# Fitting a minibinder to a Streptomyces DUF6415 protein

This site poses a problem of mixed chemistry: aromatic and aliphatic side chains lie among charged and polar ones, so a binder has to cover the greasy patches without stranding a charge or a hydrogen-bonding group. The target was a DUF6415 family natural product biosynthesis protein from an unclassified Streptomyces, possibly just one domain of it.

Target sequence: MLGLLRRWAWTALDSEAVLDDVATALDGMTPSEEAIGTFVRRLRGHLMQLVDIAVSTRVRQKSAYADILIQQARALRAEEMPGGHHRGVPHLRRTAWFVSELLDQLVALGSIEGAA

Starting 65-residue minibinder: SEEERLAHDVEMVLIGIAAAIAFLDLTEEQQQELFSLHRQAKENPGDREVIDEVMRKFAEVVASV

The two are predicted to dock like this:
């Protein structure tokens, strides 16, 4: 019991921070080459937190689409960071897109309450 | 029923677009097009004409990669 409660506390999502980071990556100005790595690292952190929540709340049993998104998220996290600004920006936006879409699915399926 | 067939087509095109975003080596323009197509399908899941157009345009983007 205590171990389960500690895992839930560790996976508590700051959805406002997630939404802000997604908005910056998808709608904001193109980041500098130096900033891309930091943004991708933050988005990967958000992505894996969402995957942890999805697995622990059995989302994969509720939705074939969500299950596929989880598989794709894990594959994306395993990719090496693309070199250079040209490849880094599309990778950043792809990562942010998956964060946004997985978040949307978890909210729709009741795995995440809308915390502002 | 037509409603069930449309729901299936929506699910399949959303899955397909997500896979293309994840796995294909896309230009920035192709990437933005796929983001837009996915959004159009999500916002209009009951509109057969929109979903058919999304499916057609998705196939064109994939063919151009």
């Amino acid at each position: 019991m205590l171990g389960l409660l500690r895992r839930w506390a560790w996976t508590a999502l700051d959805s406002e921070a997630v939404l802000d980071d997604v908005a910056t990556a998808l709608d904001g100005m193109t980041p500098s080459e130096e900033a891309i790595g930091t943004f991708v690292r933050r988005l990967r952190g958000h992505l894996m937190q969402l995957v942890d929540i999805a697995v622990s709340t059995r989302v994969r049993q509720k939705s074939a689409y969500a299950d596929i998104l989880i598989q794709q998220a894990r594959a994306l996290r395993a990719e090496e960071m693309p070199g250079g600004h040209h490849r880094g920006v599309p990778h950043l936006r792809r990562t942010a897109w998956f964060v946004s879409e997985l978040l949307d699915q978890l909210v729709a399926l009741g795995s995440i309450e809308g915390a502002a | 029923s037509e409603e069930e067939r449309l729901a299936h087509d929506v699910e399949m095109v959303l899955i397909g677009i997500a896979a293309a975003i994840a796995f294909l080596d896309l230009t920035e323009e192709q990437q933005q097009e796929l983001f837009s197509l996915h959004r159009q399908a999500k916002e209009n899941p009951g509109d057969r004409e929109v979903i058919d157009e999304v499916m057609r345009k998705f196939a064109e983007v994939v063919a151009s990669v």

All structures and binding outcomes here were computed, and none was measured. Each design was built from, and compared with, the best one so far, called the reference. All substitutions were in the binder.

## Design 1: L14V/I15V

In the binder's first helix, L14 and I15 both rested against target Y65, and I15 also reached I68. The predicted binding verdict on L14V/I15V was much worse. Both valines still met Y65, but the I68 contact disappeared. Shorter side chains probably covered this patch less well, though the blame could not be divided.

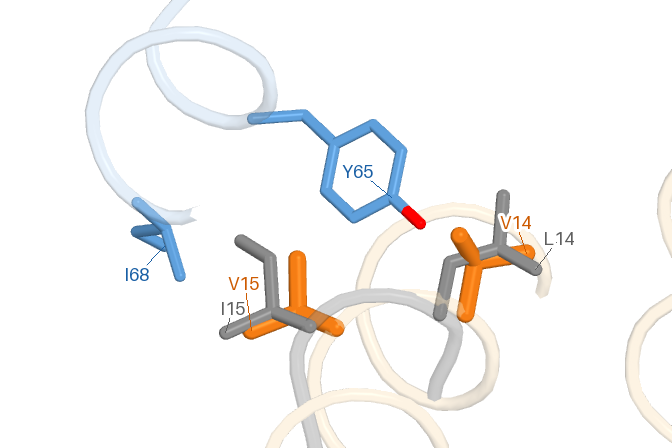
L14V/I15V beside Y65 and I68, with old side chains in gray, new ones in orange and target residues in blue. Throughout, dashed lines are the polar contacts of just the one model drawn; a bond that most other predictions lack is treated as absent in the text.

## Design 2: A19Q/F35L

A19 only grazed target Q72, while F35, in the second helix, lay against target L26, R93 and W97. Following A19Q/F35L, the modelled complex was far less stable. The binder could not be placed reliably, so losing the broad aromatic ring was only one possible cause.

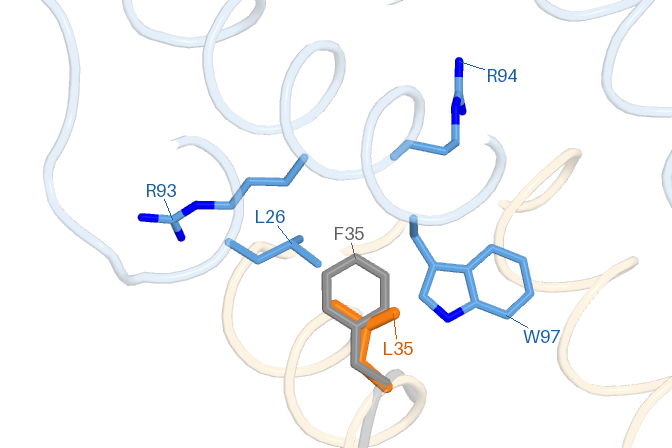
F35L with target L26, R93, R94 and W97.

## Design 3: I21L

I21, in the first helix, leaned on target R94 and W97. What I21L did, basically, was reduce predicted binding. Leucine kept W97 but traded packing against R94 for a backbone hydrogen bond to it. The two residues are isomers, so shape probably mattered beyond greasiness.

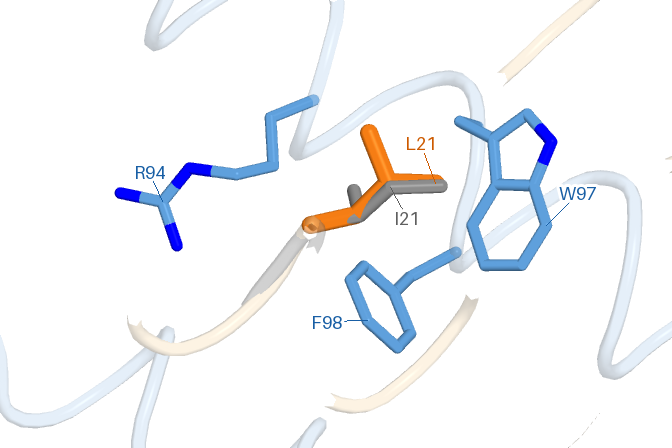
I21L with target R94, W97 and F98.

## Design 4: I21L/Q31K

I21 touched target R94 and W97; Q31, in the second helix, touched target P90 and hydrogen-bonded to its backbone. Predicted binding by the I21L/Q31K variant trailed far behind that of the reference. No dependable binding geometry emerged. Since I21L alone cost less, lysine apparently added harm, perhaps by bringing positive charge near target R93 and R94.

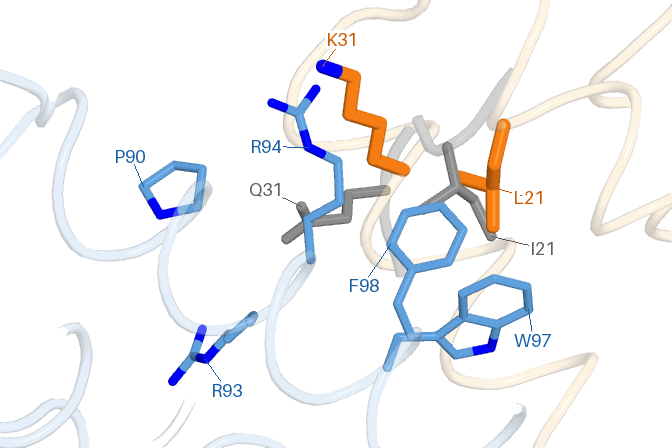
I21L/Q31K with target P90, R93, R94 and W97.

## Design 5: I21T/Q32Y

I21 again supplied packing against target R94 and W97, whereas Q32 just brushed R93. Swapping in I21T/Q32Y left a much weaker predicted binder. Its position on the target was uncertain. Threonine keeps isoleucine's branching but is smaller and more polar, a plausible liability that was not tested apart from the tyrosine.

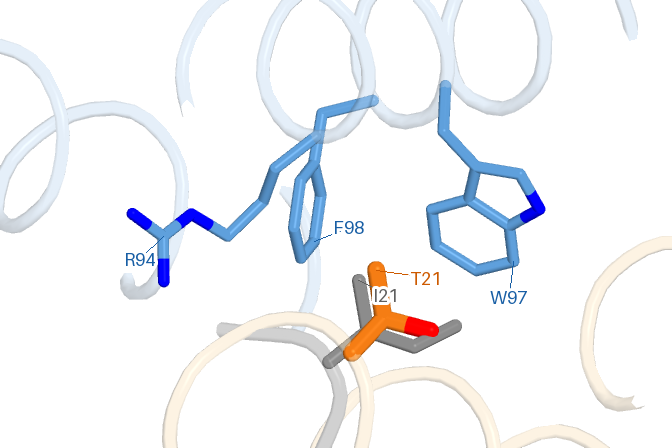
I21T with target R94, W97 and F98.

## Design 6: D25K/Q31F

D25 sat in a loop without lasting target contact, and Q31 bonded to the backbone of target P90. For D25K/Q31F, the computed verdict on binding was much worse. There was no trustworthy arrangement to inspect. Phenylalanine cannot make glutamine's side-chain hydrogen bond, but the loop's charge reversal may also have hurt.

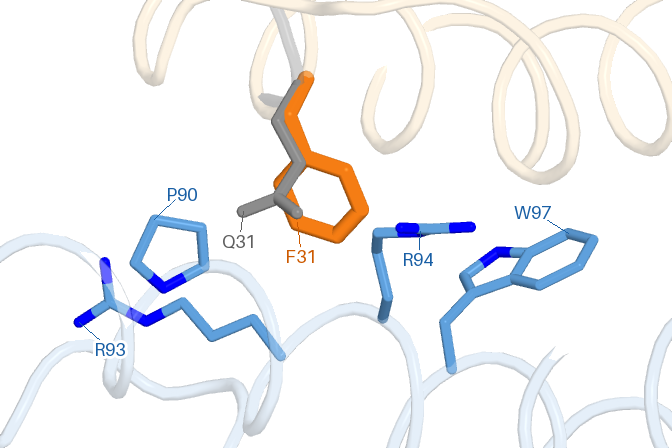
Q31F with target P90, R93, R94 and W97.

## Design 7: L14N/D25E

L14 lay on target Y65, while D25 had no regular partner. After L14N/D25E, the complex was predicted to be far less stable. N14 still touched Y65, and E25 stayed unengaged. Binder H38 switched its hydrogen bond from Y65 to target E101, and binder K42 stopped packing against E101. A polar amide probably covered the tyrosine ring poorly, though it was not tried alone.

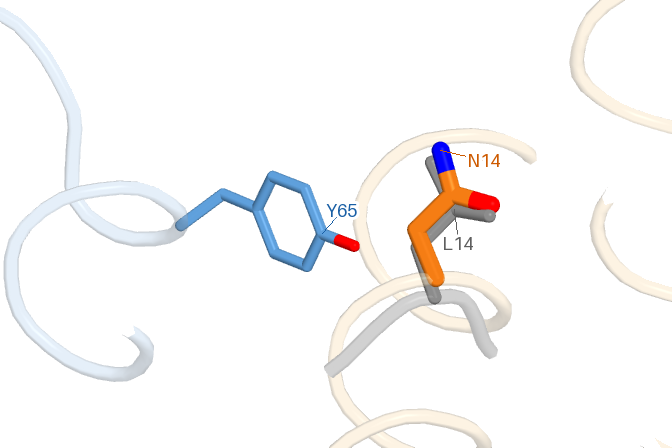
L14N beside target Y65.

## Design 8: A22L

A22, in the first helix, touched target Q72 and F98 and made a backbone hydrogen bond to R94. The basic effect of A22L was to lower predicted binding. Leucine kept all those interactions and found no new partner, so the contacts did not explain the loss.

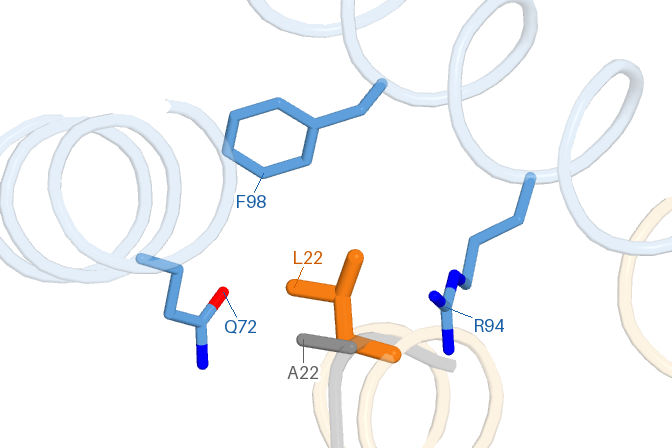
A22L with target Q72, R94 and F98.

## Design 9: S1N/A22L

S1, at the binder's N-terminus, had no persistent target contact; A22 met target Q72, F98 and R94. Modelled binding by S1N/A22L fell far short of the reference. N1 stayed clear and L22 kept alanine's partners, leaving no visible reason for a larger drop than with A22L alone.

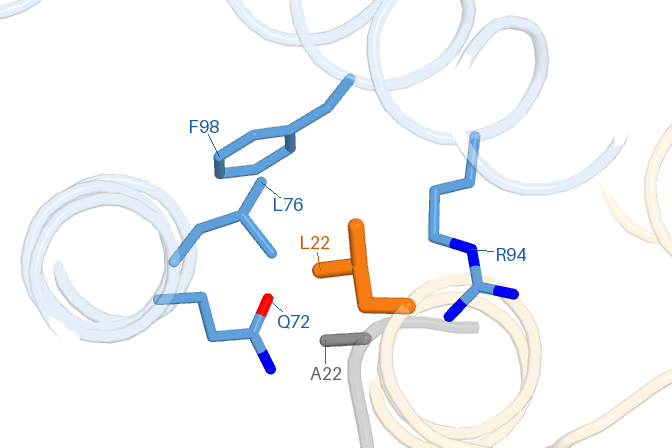
A22L with target Q72, L76, R94 and F98.

## Design 10: A22T

A22 sat against target Q72 and F98, its backbone bonded to R94. Putting in A22T gave a weaker predicted binder. Threonine preserved these contacts, but neighboring binder F23 lost Q72. Branching close to the backbone may have disturbed the local helical fit.

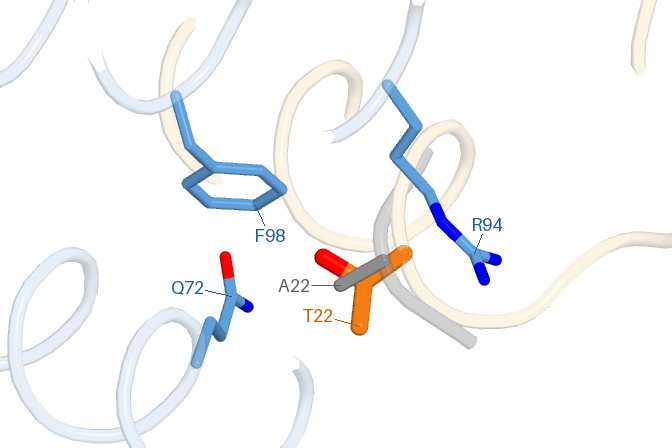
A22T with target Q72, R94 and F98.

## Design 11: H38M

H38, in the second helix, hydrogen-bonded to target Y65 and lay against W97 and E101. The verdict on H38M was much worse predicted binding. The binder had no well-defined placement. Methionine lacks histidine's hydrogen-bonding groups, suggesting that this position needed a polar side chain.

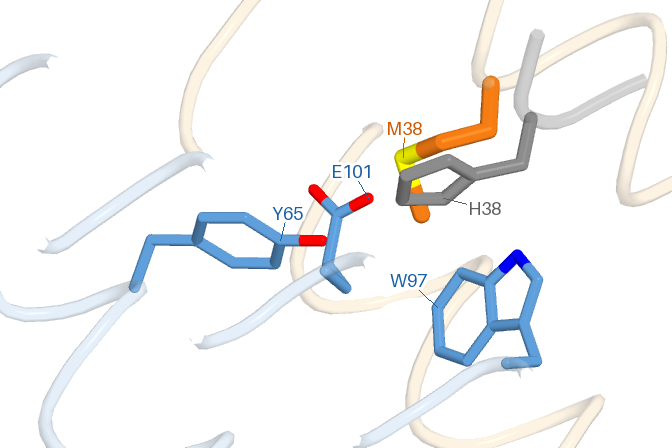
H38M with target Y65, W97 and E101.

## Design 12: I21S/A22F

Between them, I21 and A22 covered target R94, W97, Q72 and F98. Following I21S/A22F, the computed complex was much less stable. Its geometry was unreliable. Serine removed hydrophobic bulk while phenylalanine added a large ring next door, and either could have spoiled the fit.

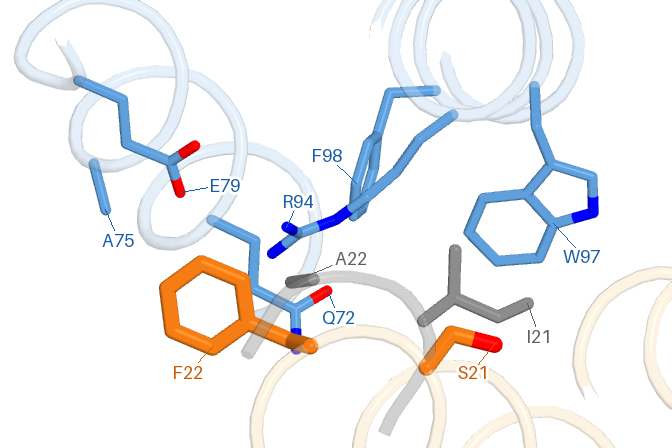
I21S/A22F with target Q72, R94, W97 and F98.

## Design 13: L14V/I21F

L14 contacted target Y65, and I21 contacted R94 and W97. What L14V/I21F did was sharply reduce predicted binding. No convincing docked arrangement was found. Both new residues were hydrophobic, again hinting that size and shape mattered, although neither was isolated.

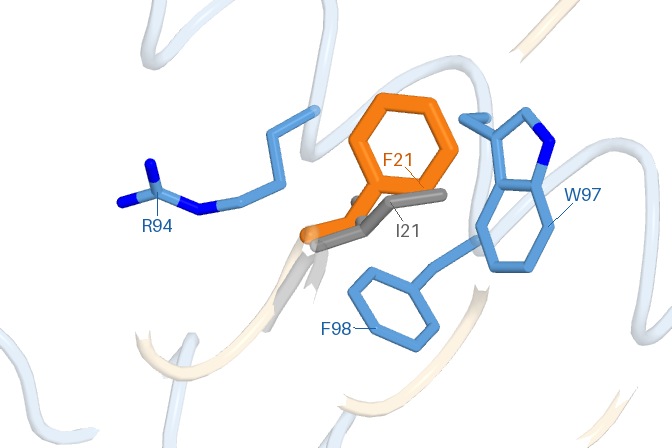
I21F with target R94, W97 and F98.

## Design 14: A22L/H38N

A22 met target Q72, F98 and R94, while H38 bonded to Y65 and touched W97 and E101. Predicted binding by A22L/H38N surpassed that of the reference, and both substitutions were carried forward.

L22 now reached target L76 as well as Q72 and F98, giving up the backbone bond to R94. N38 kept W97 and hydrogen-bonded to E101 instead of Y65, and binder F23 lost Q72. Because A22L alone had hurt, H38N made the difference in this background. The smaller polar residue may have let the binder settle so that leucine reached L76. H38N was never tested alone, so leucine's share remained unknown.

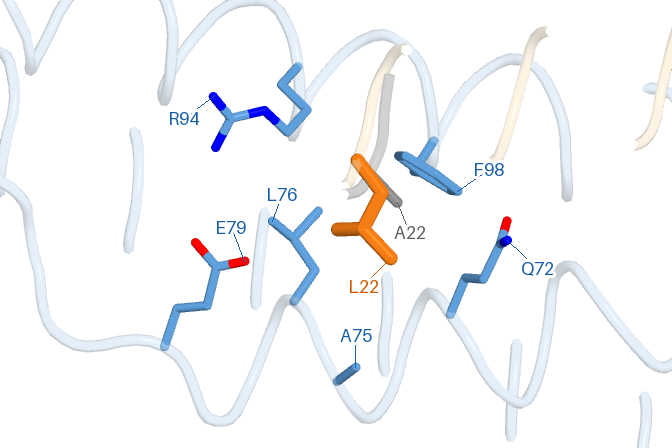
A22L with target Q72, L76, R94 and F98.

## Design 15: L14E

In the new reference, L14 still rested on target Y65. Swapping in L14E made for a far weaker predicted binder. It could not be positioned with any certainty. A carboxylate is costly to shield from water and was probably a poor replacement for leucine against an aromatic ring.

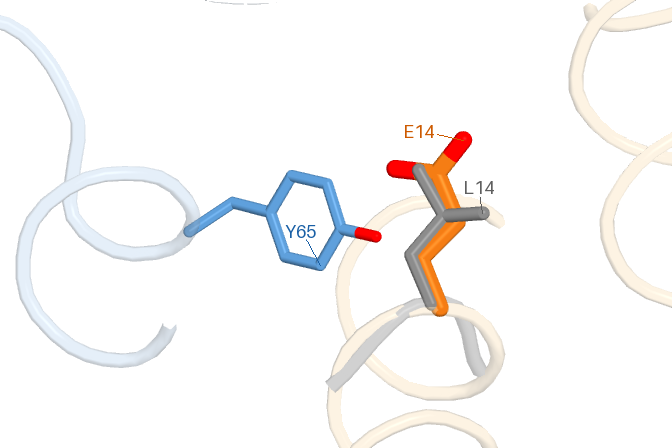
L14E beside target Y65.

## Design 16: A18S

A18, in the first helix, touched target W97. The predicted binding verdict on A18S was an improvement, and this design became the reference. Serine kept W97, added contact with F98 and hydrogen-bonded to target Q72. The hydroxyl probably paid off because it found a polar partner while adding little bulk among the rings.

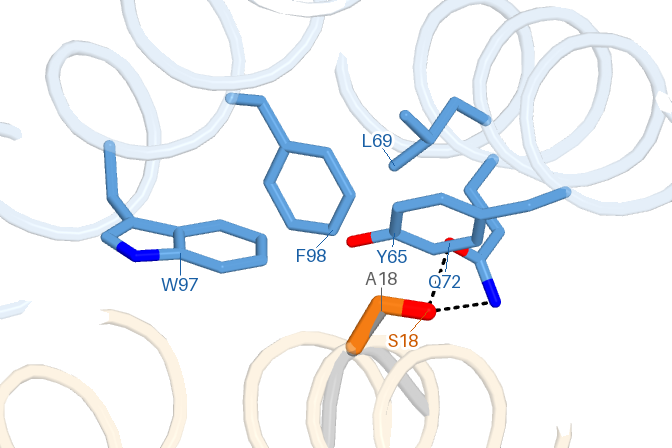
A18S with target Q72, W97 and F98.

## Design 17: Q31D

Q31 still hydrogen-bonded to the backbone of target P90. Following Q31D, the modelled complex was about equally stable, so the reference kept glutamine. Aspartate left P90, lay against target R93 and formed a salt bridge with it. However, binder E28 went from a salt bridge with R93 to simple contact, and F35 lost target L26. One ion pair apparently just replaced another.

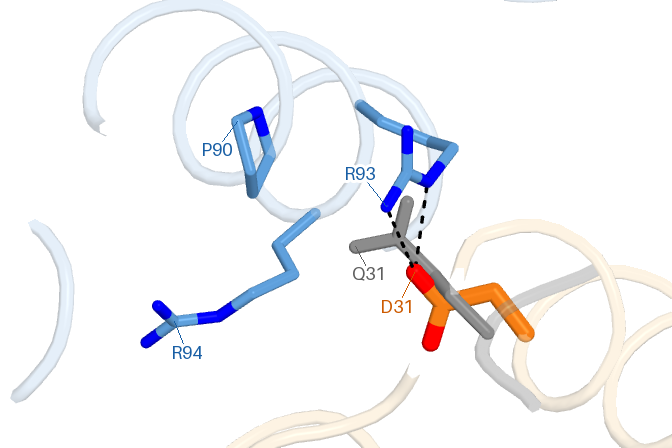
Q31D with target P90, R93 and R94.

## Design 18: L22N/K42D

L22 covered target Q72, L76 and F98, while K42, in the second helix, lay against target E101 and formed salt bridges with E101 and D104. In essence, L22N/K42D cut predicted binding heavily. The binder took a different position, with neither new residue in lasting contact. Lost hydrophobic packing and repulsion between acids were both plausible causes.

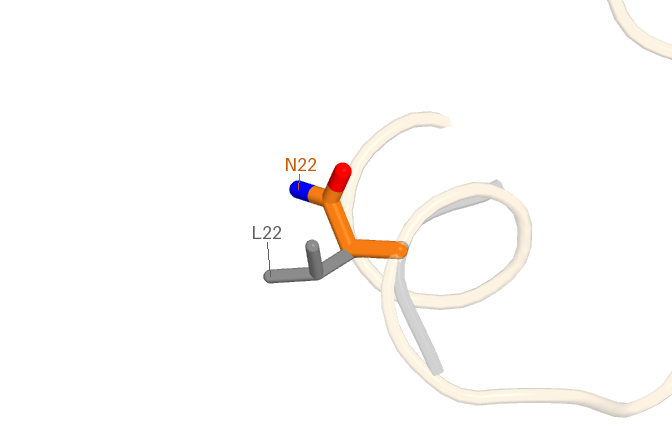
L22N, with the old binder overlaid on the new pose and no target residue near enough to draw.

## What this target wants from a binder

The best design was design 16, carrying A18S/A22L/H38N. It had a confidently modelled interface and far better predicted binding than the start.

Its sequence: SEEERLAHDVEMVLIGISAAILFLDLTEEQQQELFSLNRQAKENPGDREVIDEVMRKFAEVVASV

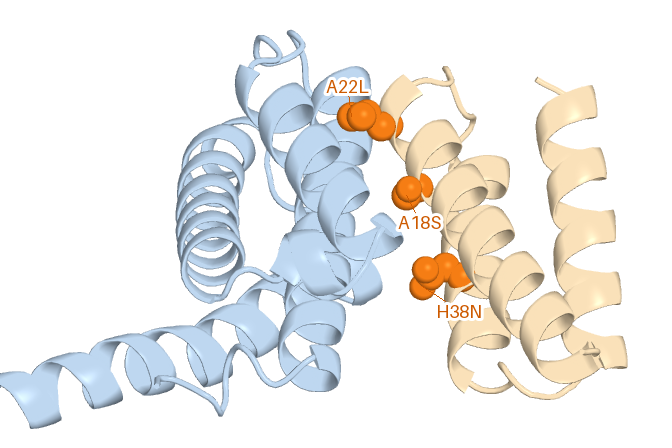
The whole final complex, with the target pale blue, the binder pale orange and the side chains changed from the start as orange spheres.

On the binder's first helix, the predictions favored full-sized aliphatic residues: L14 and I15 over target Y65 and I68, and isoleucine specifically at 21, against R94 and W97. Position 18 suited a small hydroxyl that could reach target Q72. Leucine at 22 covered target L76 and F98, but was favored only alongside N38.

On the second helix, the favored design had aromatic F35 against target L26 and W97, and small, polar N38 bonded to target E101. Complementary charges flanked these, with binder E28 paired to target R93 and binder K42 to E101 and D104. Glutamine and aspartate served about equally at 31.

The predictions argued against charge at 14, methionine at 38, and leucine or threonine at 22 while H38 remained. On weaker evidence from paired substitutions, they also disfavored shortening 14, 15 or 35, changing the size of 21, placing lysine or phenylalanine at 31, making 22 polar, and reversing the charge at 42.